Biochemist: The target is a family 5 glycosyl hydrolase from unclassified Alphaproteobacteria, possibly just one domain of it: MVTNGVTLQGLDKQTARVFIIDAAIGQSIEFGNLKIIVRHCEKAPLADRQESMAFLTITEEKSKGSPENLFAGWMFASSPALSALDHPIYDVWVKECKTIKSP

The starting binder is a nanobody, numbered sequentially along its chain: QVQLVESGGGLVQAGDSLRVSCAGSGFTFSSYDLGWFRQAPGKEREFVASILRAGFKIYADSVRGRFTISRDNAESMMYLQMNSLKPEDTAVYYCAADLGDRSGRGTRDYFEYWGQGTQVTVSS

A model of the two together, with the target as the first chain:
């Protein structure tokens, strides 16, 4: 089941703070120099539970040069990817694909 | 008593820039998630951008790359810098605030408090 919304969970490694971020698919989520766009989110049945899988891109904007691609790929809620392991400050992963009421 | 007051709207030409402001009072500004919504005549109010107390910014696809949201907690102000304005951006712009236990969802249902709006008109 394709959804129109997503819940992401993030970690700021400098402060050890965990954040929960809800957004619609296609919206741009920006924090510091990072830009995150979830391009697809889908729920799939797995026994008596739902798996959430999302395709997302993470880029880092710089004042000089081209933006740096940090992540482009699938994340699965049951197997959190620590996509920000190659980023000194932030980790981001998919918590849940969900349907939200349009604005 | 939570109060939000928008200002800075006006008439501009397509391609121009404009900055609208939202002044907050009666609450601890830094503890709230903040957002901008807009409503064109005959249309539903739609999400434009939000800035969470944690510093995350969320933009609607239609304004991505053109609009920049910011906040100044010390002055209890939120701003929306609107560049490369189009006639389709013509609307009443509302600021919104929520103490919520969740990050913004890019929907009006998330926000509890609203300002009265400021008119932005973009002529072709």
């Amino acid at each position: 089941m394709v959804t129109n919304g997503v819940t992401l969970q993030g970690l700021d490694k400098q402060t050890a703070r965990v954040f929960i971020i809800d957004a619609a698919i296609g919206q741009s989520i920006e924090f510091g120099n990072l830009k995150i766009i979830v391009r697809h989110c889908e729920k799939a049945p797995l026994a008596d539970r739902q798996e959430s899988m999302a395709f997302l891109t993470i880029t880092e904007e710089k004042s000089k040069g081209s933006p740096e691609n940090l992540f482009a790929g699938w994340m699965f809620a049951s197997s959190p990817a620590l996509s920000a392991l190659d980023h000194p400050i932030y980790d981001v992963w998919v918590k849940e694909c969900k349907t939200i009421k349009s604005p | 008593q939570v109060q939000l007051v928008e200002s800075g709207g006006g008439l501009v030409q397509a391609g121009d820039s404009l900055r609208v402001s939202c002044a907050g009072s009666g609450f601890t500004f830094s503890s709230y998630d903040l957002g901008w919504f807009r409503q064109a005549p005959g249309k539903e109010r739609e999400f434009v951008a939000s800035i969470l107390r944690a510093g995350f910014k969320i933009y609607a696809d239609s304004v991505r790359g053109r609009f920049t949201i910011s906040r100044d907690n010390a002055e209890s102000m939120m701003y929306l810098q609107m560049n490369s304005l189009k006639p389709e951006d013509t609307a009443v712009y509302y600021c919104a605030a929520d103490l919520g236990d969740r990050s913004g969802r890019g929907t009006r249902d998330y926000f509890e408090y609203w300002g009265q709006g400021t008119q932005v008109t973009v002529s072709s």

Structural biologist: All the structures and binding effects here are computed by a prediction model, and none is measured in a laboratory.

Biochemist: Give a verdict on F56L in the binder's CDR2: tighter, looser or the same?

Structural biologist: Much looser, by prediction. In the parent, our best design so far, Phe56 rests against a hydrophobic patch formed by the target's Phe19, Ile21 and Phe31. With leucine, no reliable complex emerges, so being hydrophobic is apparently not enough.

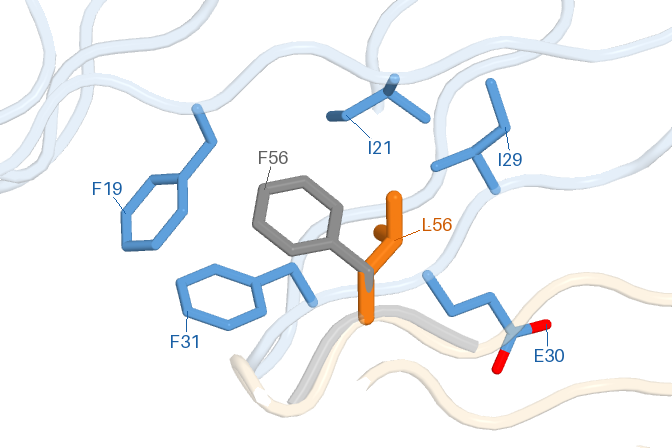
F56L overlaid on the parent's pose, with the old side chain gray, the new one orange, and target residues including Phe19, Ile21 and Phe31 blue. Throughout, dashed lines are the polar contacts of just the one model drawn; the text goes by what most predictions agree on, which may be fewer bonds.

Biochemist: Any binding penalty from F56G?

Structural biologist: Yes, a large predicted penalty, and the binder has no dependable placement. Glycine leaves no side chain to cover that patch and makes the loop more flexible, either of which could hurt.

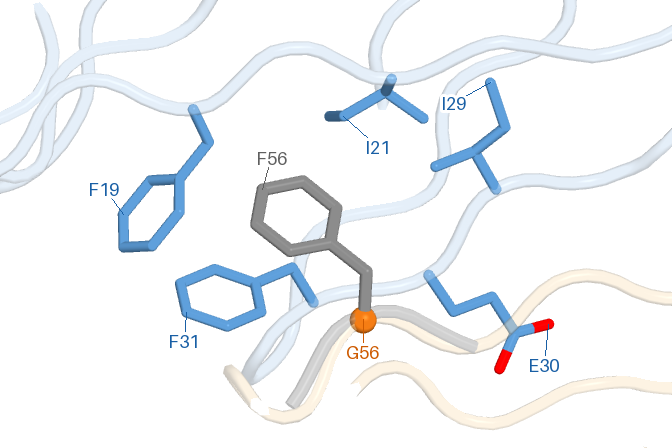
F56G overlaid on the parent's pose near target Phe19, Ile21 and Phe31.

Biochemist: What would you anticipate from A54S, F56S and Y59G together?

Structural biologist: A steep predicted decline, with no clear pose. In the parent, Ala54 grazes target Phe31, while Tyr59 lies against target Glu30 and makes a backbone hydrogen bond with target Ser28. Stripping two aromatic rings probably costs packing, but the blame can't be divided among the changes.

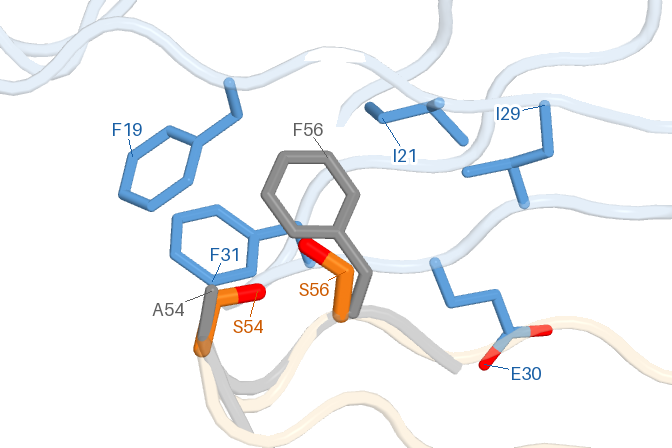
F56S and A54S overlaid on the parent's pose near target Phe19, Ile21 and Phe31.

Biochemist: Predict the effect of D109K, in CDR3, on complex formation.

Structural biologist: It is predicted to be disfavoured. Asp109 has no stable contact with the target, and the variant's pose is uncertain. Repulsion from the target's nearby Lys101 is conceivable, but only a guess.

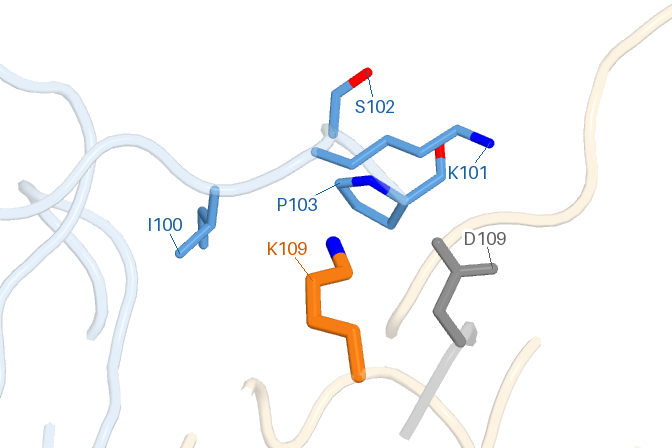
D109K overlaid on the parent's pose near target Ile100, Lys101 and Ser102.

Biochemist: Is the variant with F56M, G106D and D109E predicted to be the better binder?

Structural biologist: No, comparable, so the parent stays. The pose shifts, with Met56 covering the same patch as phenylalanine. Positions 106 and 109 previously made no lasting contact; now Asp106 brushes target Asp22, Ala23 and Ile100, and Glu109 leans on target Lys101. Gains and losses could be cancelling out.

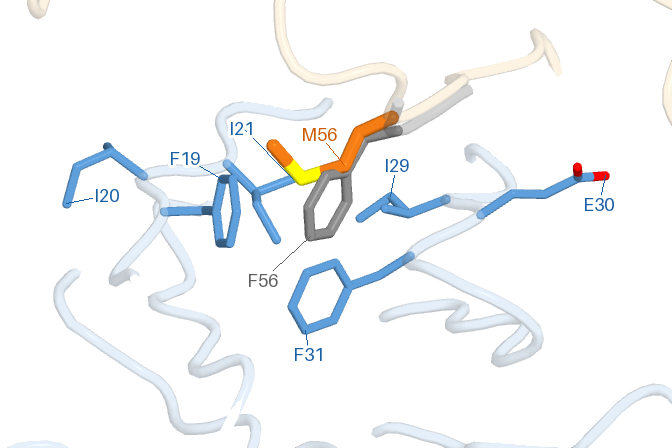
F56M beside target Phe19, Ile21 and Phe31.

Biochemist: How would T107I change the binder's engagement with the target?

Structural biologist: It weakens it sharply in the prediction, leaving no trustworthy pose. Thr107, in CDR3, has no consistent target contact in this parent, so the contacts don't explain the loss.

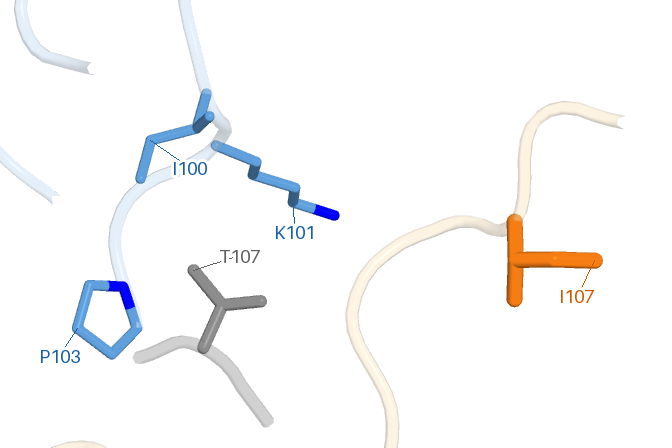
T107I overlaid on the parent's pose near target Ile100, Lys101 and Pro103.

Biochemist: And K57R in CDR2: tighter, looser or the same?

Structural biologist: Predicted about the same, and it isn't kept. Arg57 retains the backbone hydrogen bond that Lys57 makes with target Glu30, rests against that residue, and bonds to the backbone of target Gly32. The binder's Thr107 also settles against target Ile100. Perhaps the main chain matters most at 57, since the extra contacts bring no clear gain.

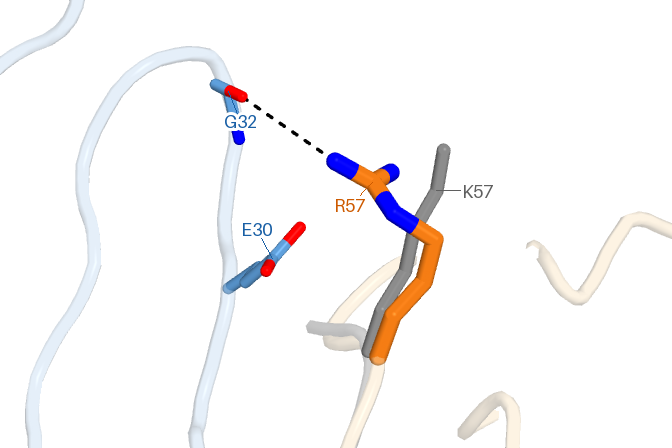
K57R beside target Glu30 and Gly32.

Biochemist: Does T107M carry a penalty?

Structural biologist: Yes, a heavy one is predicted, again without a settled complex. Two larger hydrophobic residues have now fared badly here, hinting that the loop depends on threonine's size or hydroxyl.

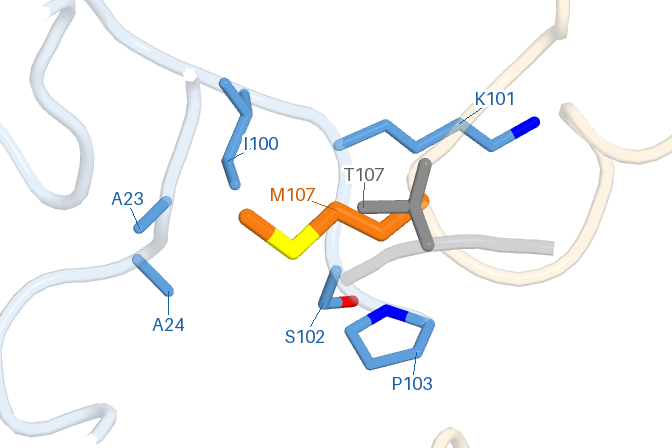
T107M overlaid on the parent's pose near target Ala23, Ala24 and Ile100.

Biochemist: What would you expect from G104K in CDR3?

Structural biologist: A predicted decline. Neither residue holds a contact with the target, so the interface offers no explanation. Glycine may permit a loop shape that lysine resists.

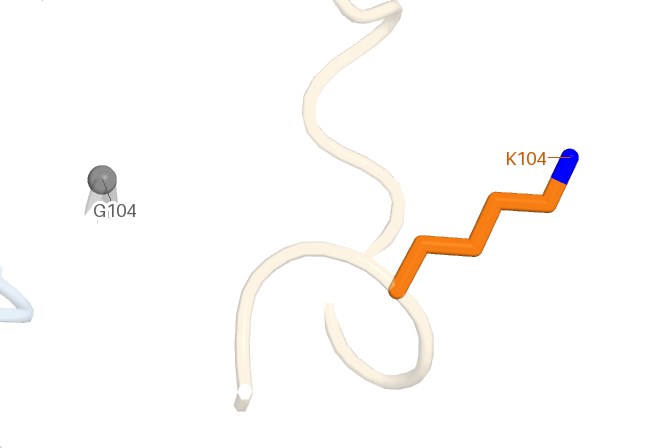
G104K with the parent laid onto the new pose, where no target residue is close enough to be drawn.

Biochemist: What do F56N, K57R and T107L together do to complex formation?

Structural biologist: It is predicted to be strongly disfavoured, and no pose is convincing. K57R alone is neutral, so suspicion falls on polar Asn56 facing the hydrophobic patch and on another bulky residue at 107. This step can't separate them.

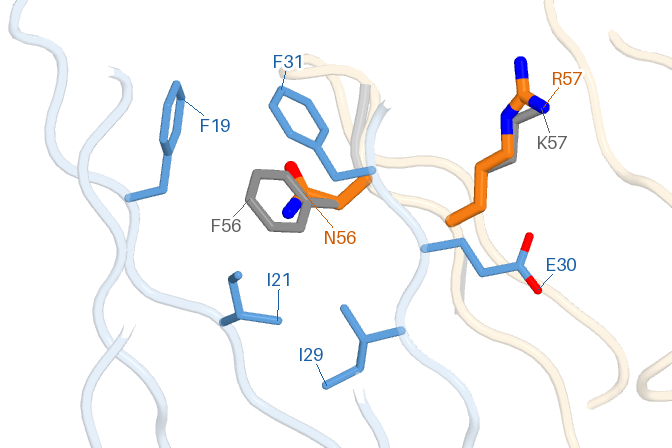
F56N and K57R overlaid on the parent's pose near target Phe19, Ile21, Glu30 and Phe31.

Biochemist: Does S103K, in CDR3, make a better binder?

Structural biologist: No, it is predicted far worse. Ser103 has no regular target contact in this parent, and the variant can't be placed reliably, so the cause is unclear.

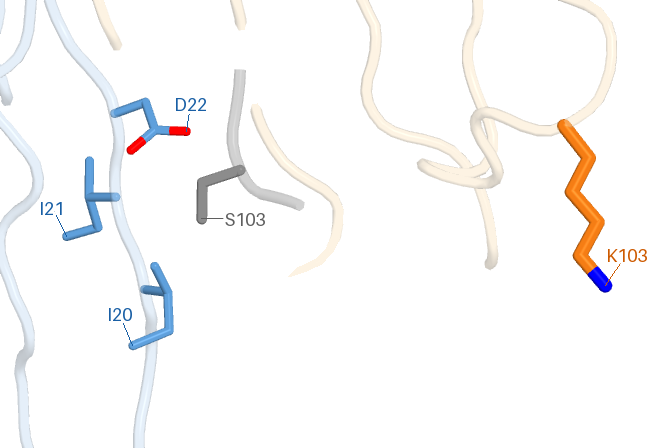
S103K overlaid on the parent's pose near target Ile20, Ile21 and Asp22.

Biochemist: How would F56Y affect engagement?

Structural biologist: It greatly weakens predicted engagement, and the pose becomes uncertain. Tyrosine adds just a hydroxyl, which may be hard to fit or to satisfy with a hydrogen bond among the target's Phe19, Ile21 and Phe31.

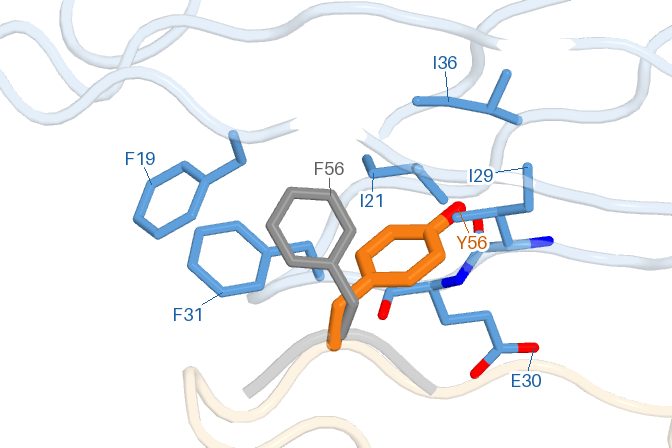
F56Y overlaid on the parent's pose near target Phe19, Ile21, Phe31 and Ile36.

Biochemist: Your verdict on R105G in CDR3?

Structural biologist: Predicted tighter, and it becomes the parent. Arg105 forms a salt bridge with target Asp22 but sits near the like-charged target Lys98. Gly105 instead makes a backbone-to-backbone hydrogen bond with Asp22. The binder's Arg102 takes over the salt bridge, along with the proximity to Lys98, and hydrogen bonds to target Thr7. Glycine seems to let the main chain approach while another arginine supplies the charge.

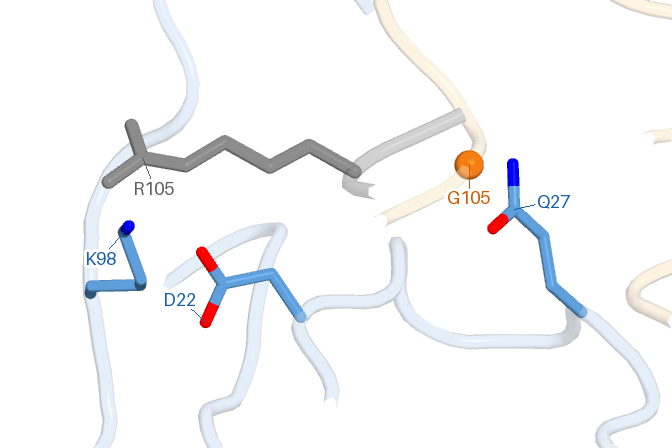
R105G beside target Asp22, Gln27 and Lys98.

Biochemist: Any penalty from combining I58R, R102F and G106R?

Structural biologist: Yes, a severe one by prediction, with no credible pose. Ile58 in CDR2 nestles against target Gln27 and Ile29, Arg102 holds the new salt bridge, and Gly106 skims target Ala24, Gln27 and Pro103. Disturbed packing, lost charge pairing or crowding could each be responsible.

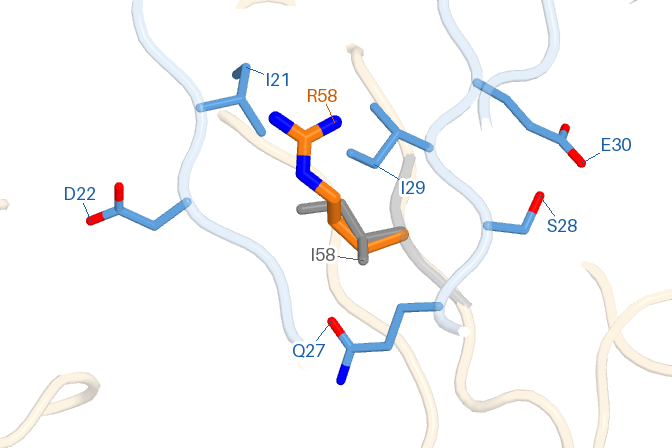
I58R overlaid on the parent's pose near target Ile21, Gln27 and Ile29.

Biochemist: What would you anticipate from G106L alone?

Structural biologist: A decline in predicted binding. Leucine presses against target Asp22 and Ala23, and the binder's Thr107 trades target Ile100 for Ser102. Two hydrogen bonds disappear, from binder Arg102 to target Thr7 and from binder Tyr110 to target Asp22. The added bulk appears to displace the loop.

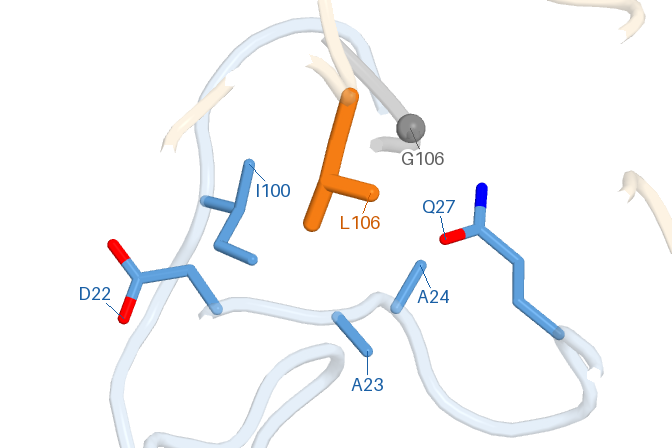
G106L beside target Asp22, Ala23 and Ala24.

Biochemist: Predict the effect of F56I on complex formation.

Structural biologist: It is predicted to be favoured, and Ile56 is carried forward. It touches the same target residues, Phe19, Ile21 and Phe31, so the gain may lie in fit. Isoleucine branches next to the backbone and suits an extended chain, which could distinguish it from leucine, though F56L comes from a different parent.

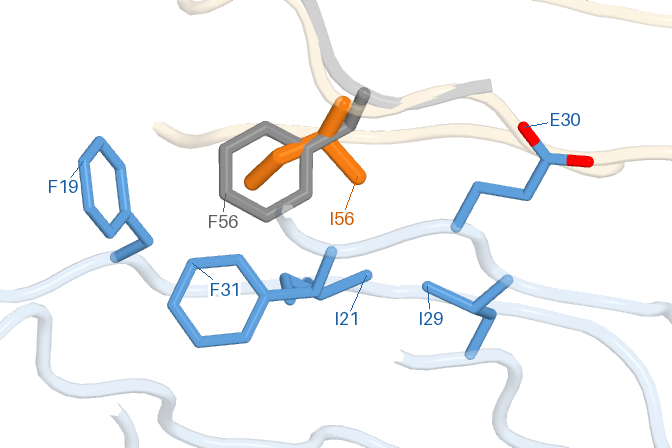
F56I beside target Phe19, Ile21 and Phe31.

Biochemist: Is S103T predicted to be better?

Structural biologist: No, comparable, and serine stays. In this parent Ser103 hydrogen bonds to the backbone of target Ile20, whereas threonine only brushes Ile20, Ile21 and Asp22. That bond seems dispensable.

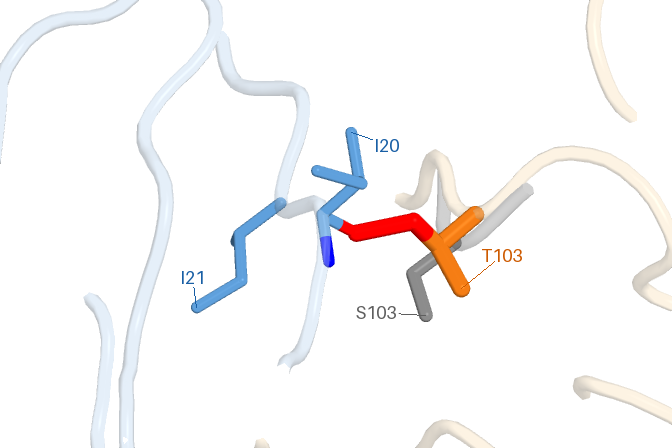
S103T beside target Ile20 and Ile21.

Biochemist: How would R53T, S103R and Y110R together alter engagement?

Structural biologist: They strengthen it in the prediction, and all three enter the parent. Position 53, in CDR2, has no persistent contact either way. Arg103 gives up serine's hydrogen bond, lies along target Ile20 and forms a salt bridge with target Asp22, though near target Lys98. In CDR3, Tyr110 rests on Asp22 and hydrogen bonds to Lys98; Arg110 replaces those contacts with another salt bridge to Asp22. The binder's Arg102 now lies against target Phe19 and Arg17, despite the latter's like charge. Pairing with Asp22 is a plausible benefit, but no single change can take the credit.

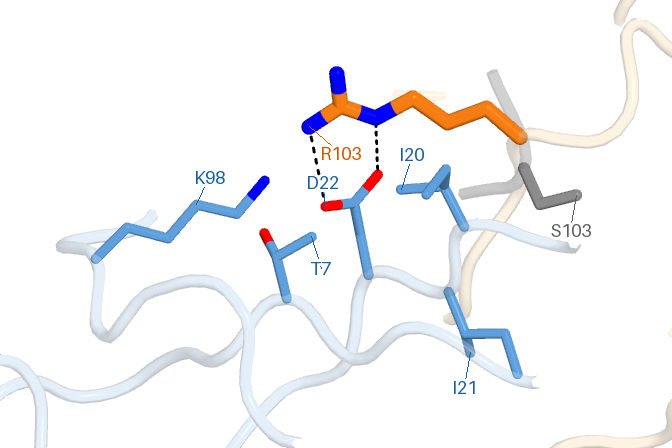
S103R beside target Ile20, Asp22 and Lys98.

Biochemist: And I56F: tighter, looser or the same?

Structural biologist: Predicted looser, so isoleucine stays. Phenylalanine covers the same patch and also reaches target Ile29. Isoleucine is thus preferred in two backgrounds, suggesting that shape matters more than touching extra residues.

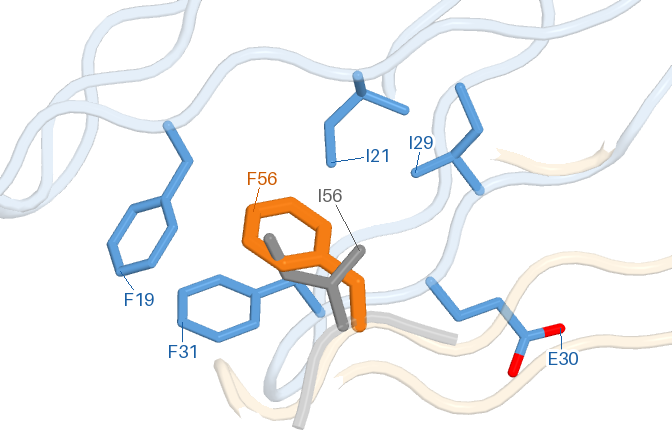
I56F beside target Phe19, Ile21, Ile29 and Phe31.

Biochemist: Which design is best overall?

Structural biologist: The one carrying R53T, F56I, S103R, R105G and Y110R, predicted to bind far better than the start, with a confidently modelled interface: QVQLVESGGGLVQAGDSLRVSCAGSGFTFSSYDLGWFRQAPGKEREFVASILTAGIKIYADSVRGRFTISRDNAESMMYLQMNSLKPEDTAVYYCAADLGDRRGGGTRDRFEYWGQGTQVTVSS

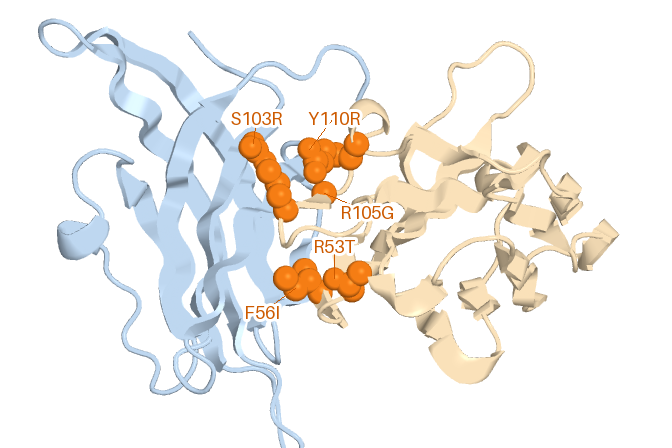
The final complex, with the target pale blue, the binder pale orange and the side chains that differ from the start as orange spheres.

Biochemist: So what does this target want from a binder?

Structural biologist: The predictions favor backbone pairing with two of its strands. CDR2 residues 57 and 59 bond to target Glu30 and Ser28, while CDR3 residues 102, 104 and 106 bond to target Ile20 and Asp22. Alongside that, they favor a well-fitting nonpolar residue at binder position 56, preferably isoleucine, on the target's Phe19, Ile21 and Phe31. The binder's Ile58 and framework Phe47 pack around target Gln27, and framework Arg64 against target Ser28 and Ile37.

In CDR3, they favor glycines at 104 to 106, threonine at 107 against target Ala23 and Ile100, and arginines at 103 and 110 paired with target Asp22. Positive charge isn't welcome everywhere, since lysine at 103, 104 or 109 fares worse in the starting design. The predictions also argue against glycine, leucine or tyrosine at 56, leucine at 106 and larger hydrophobic residues at 107.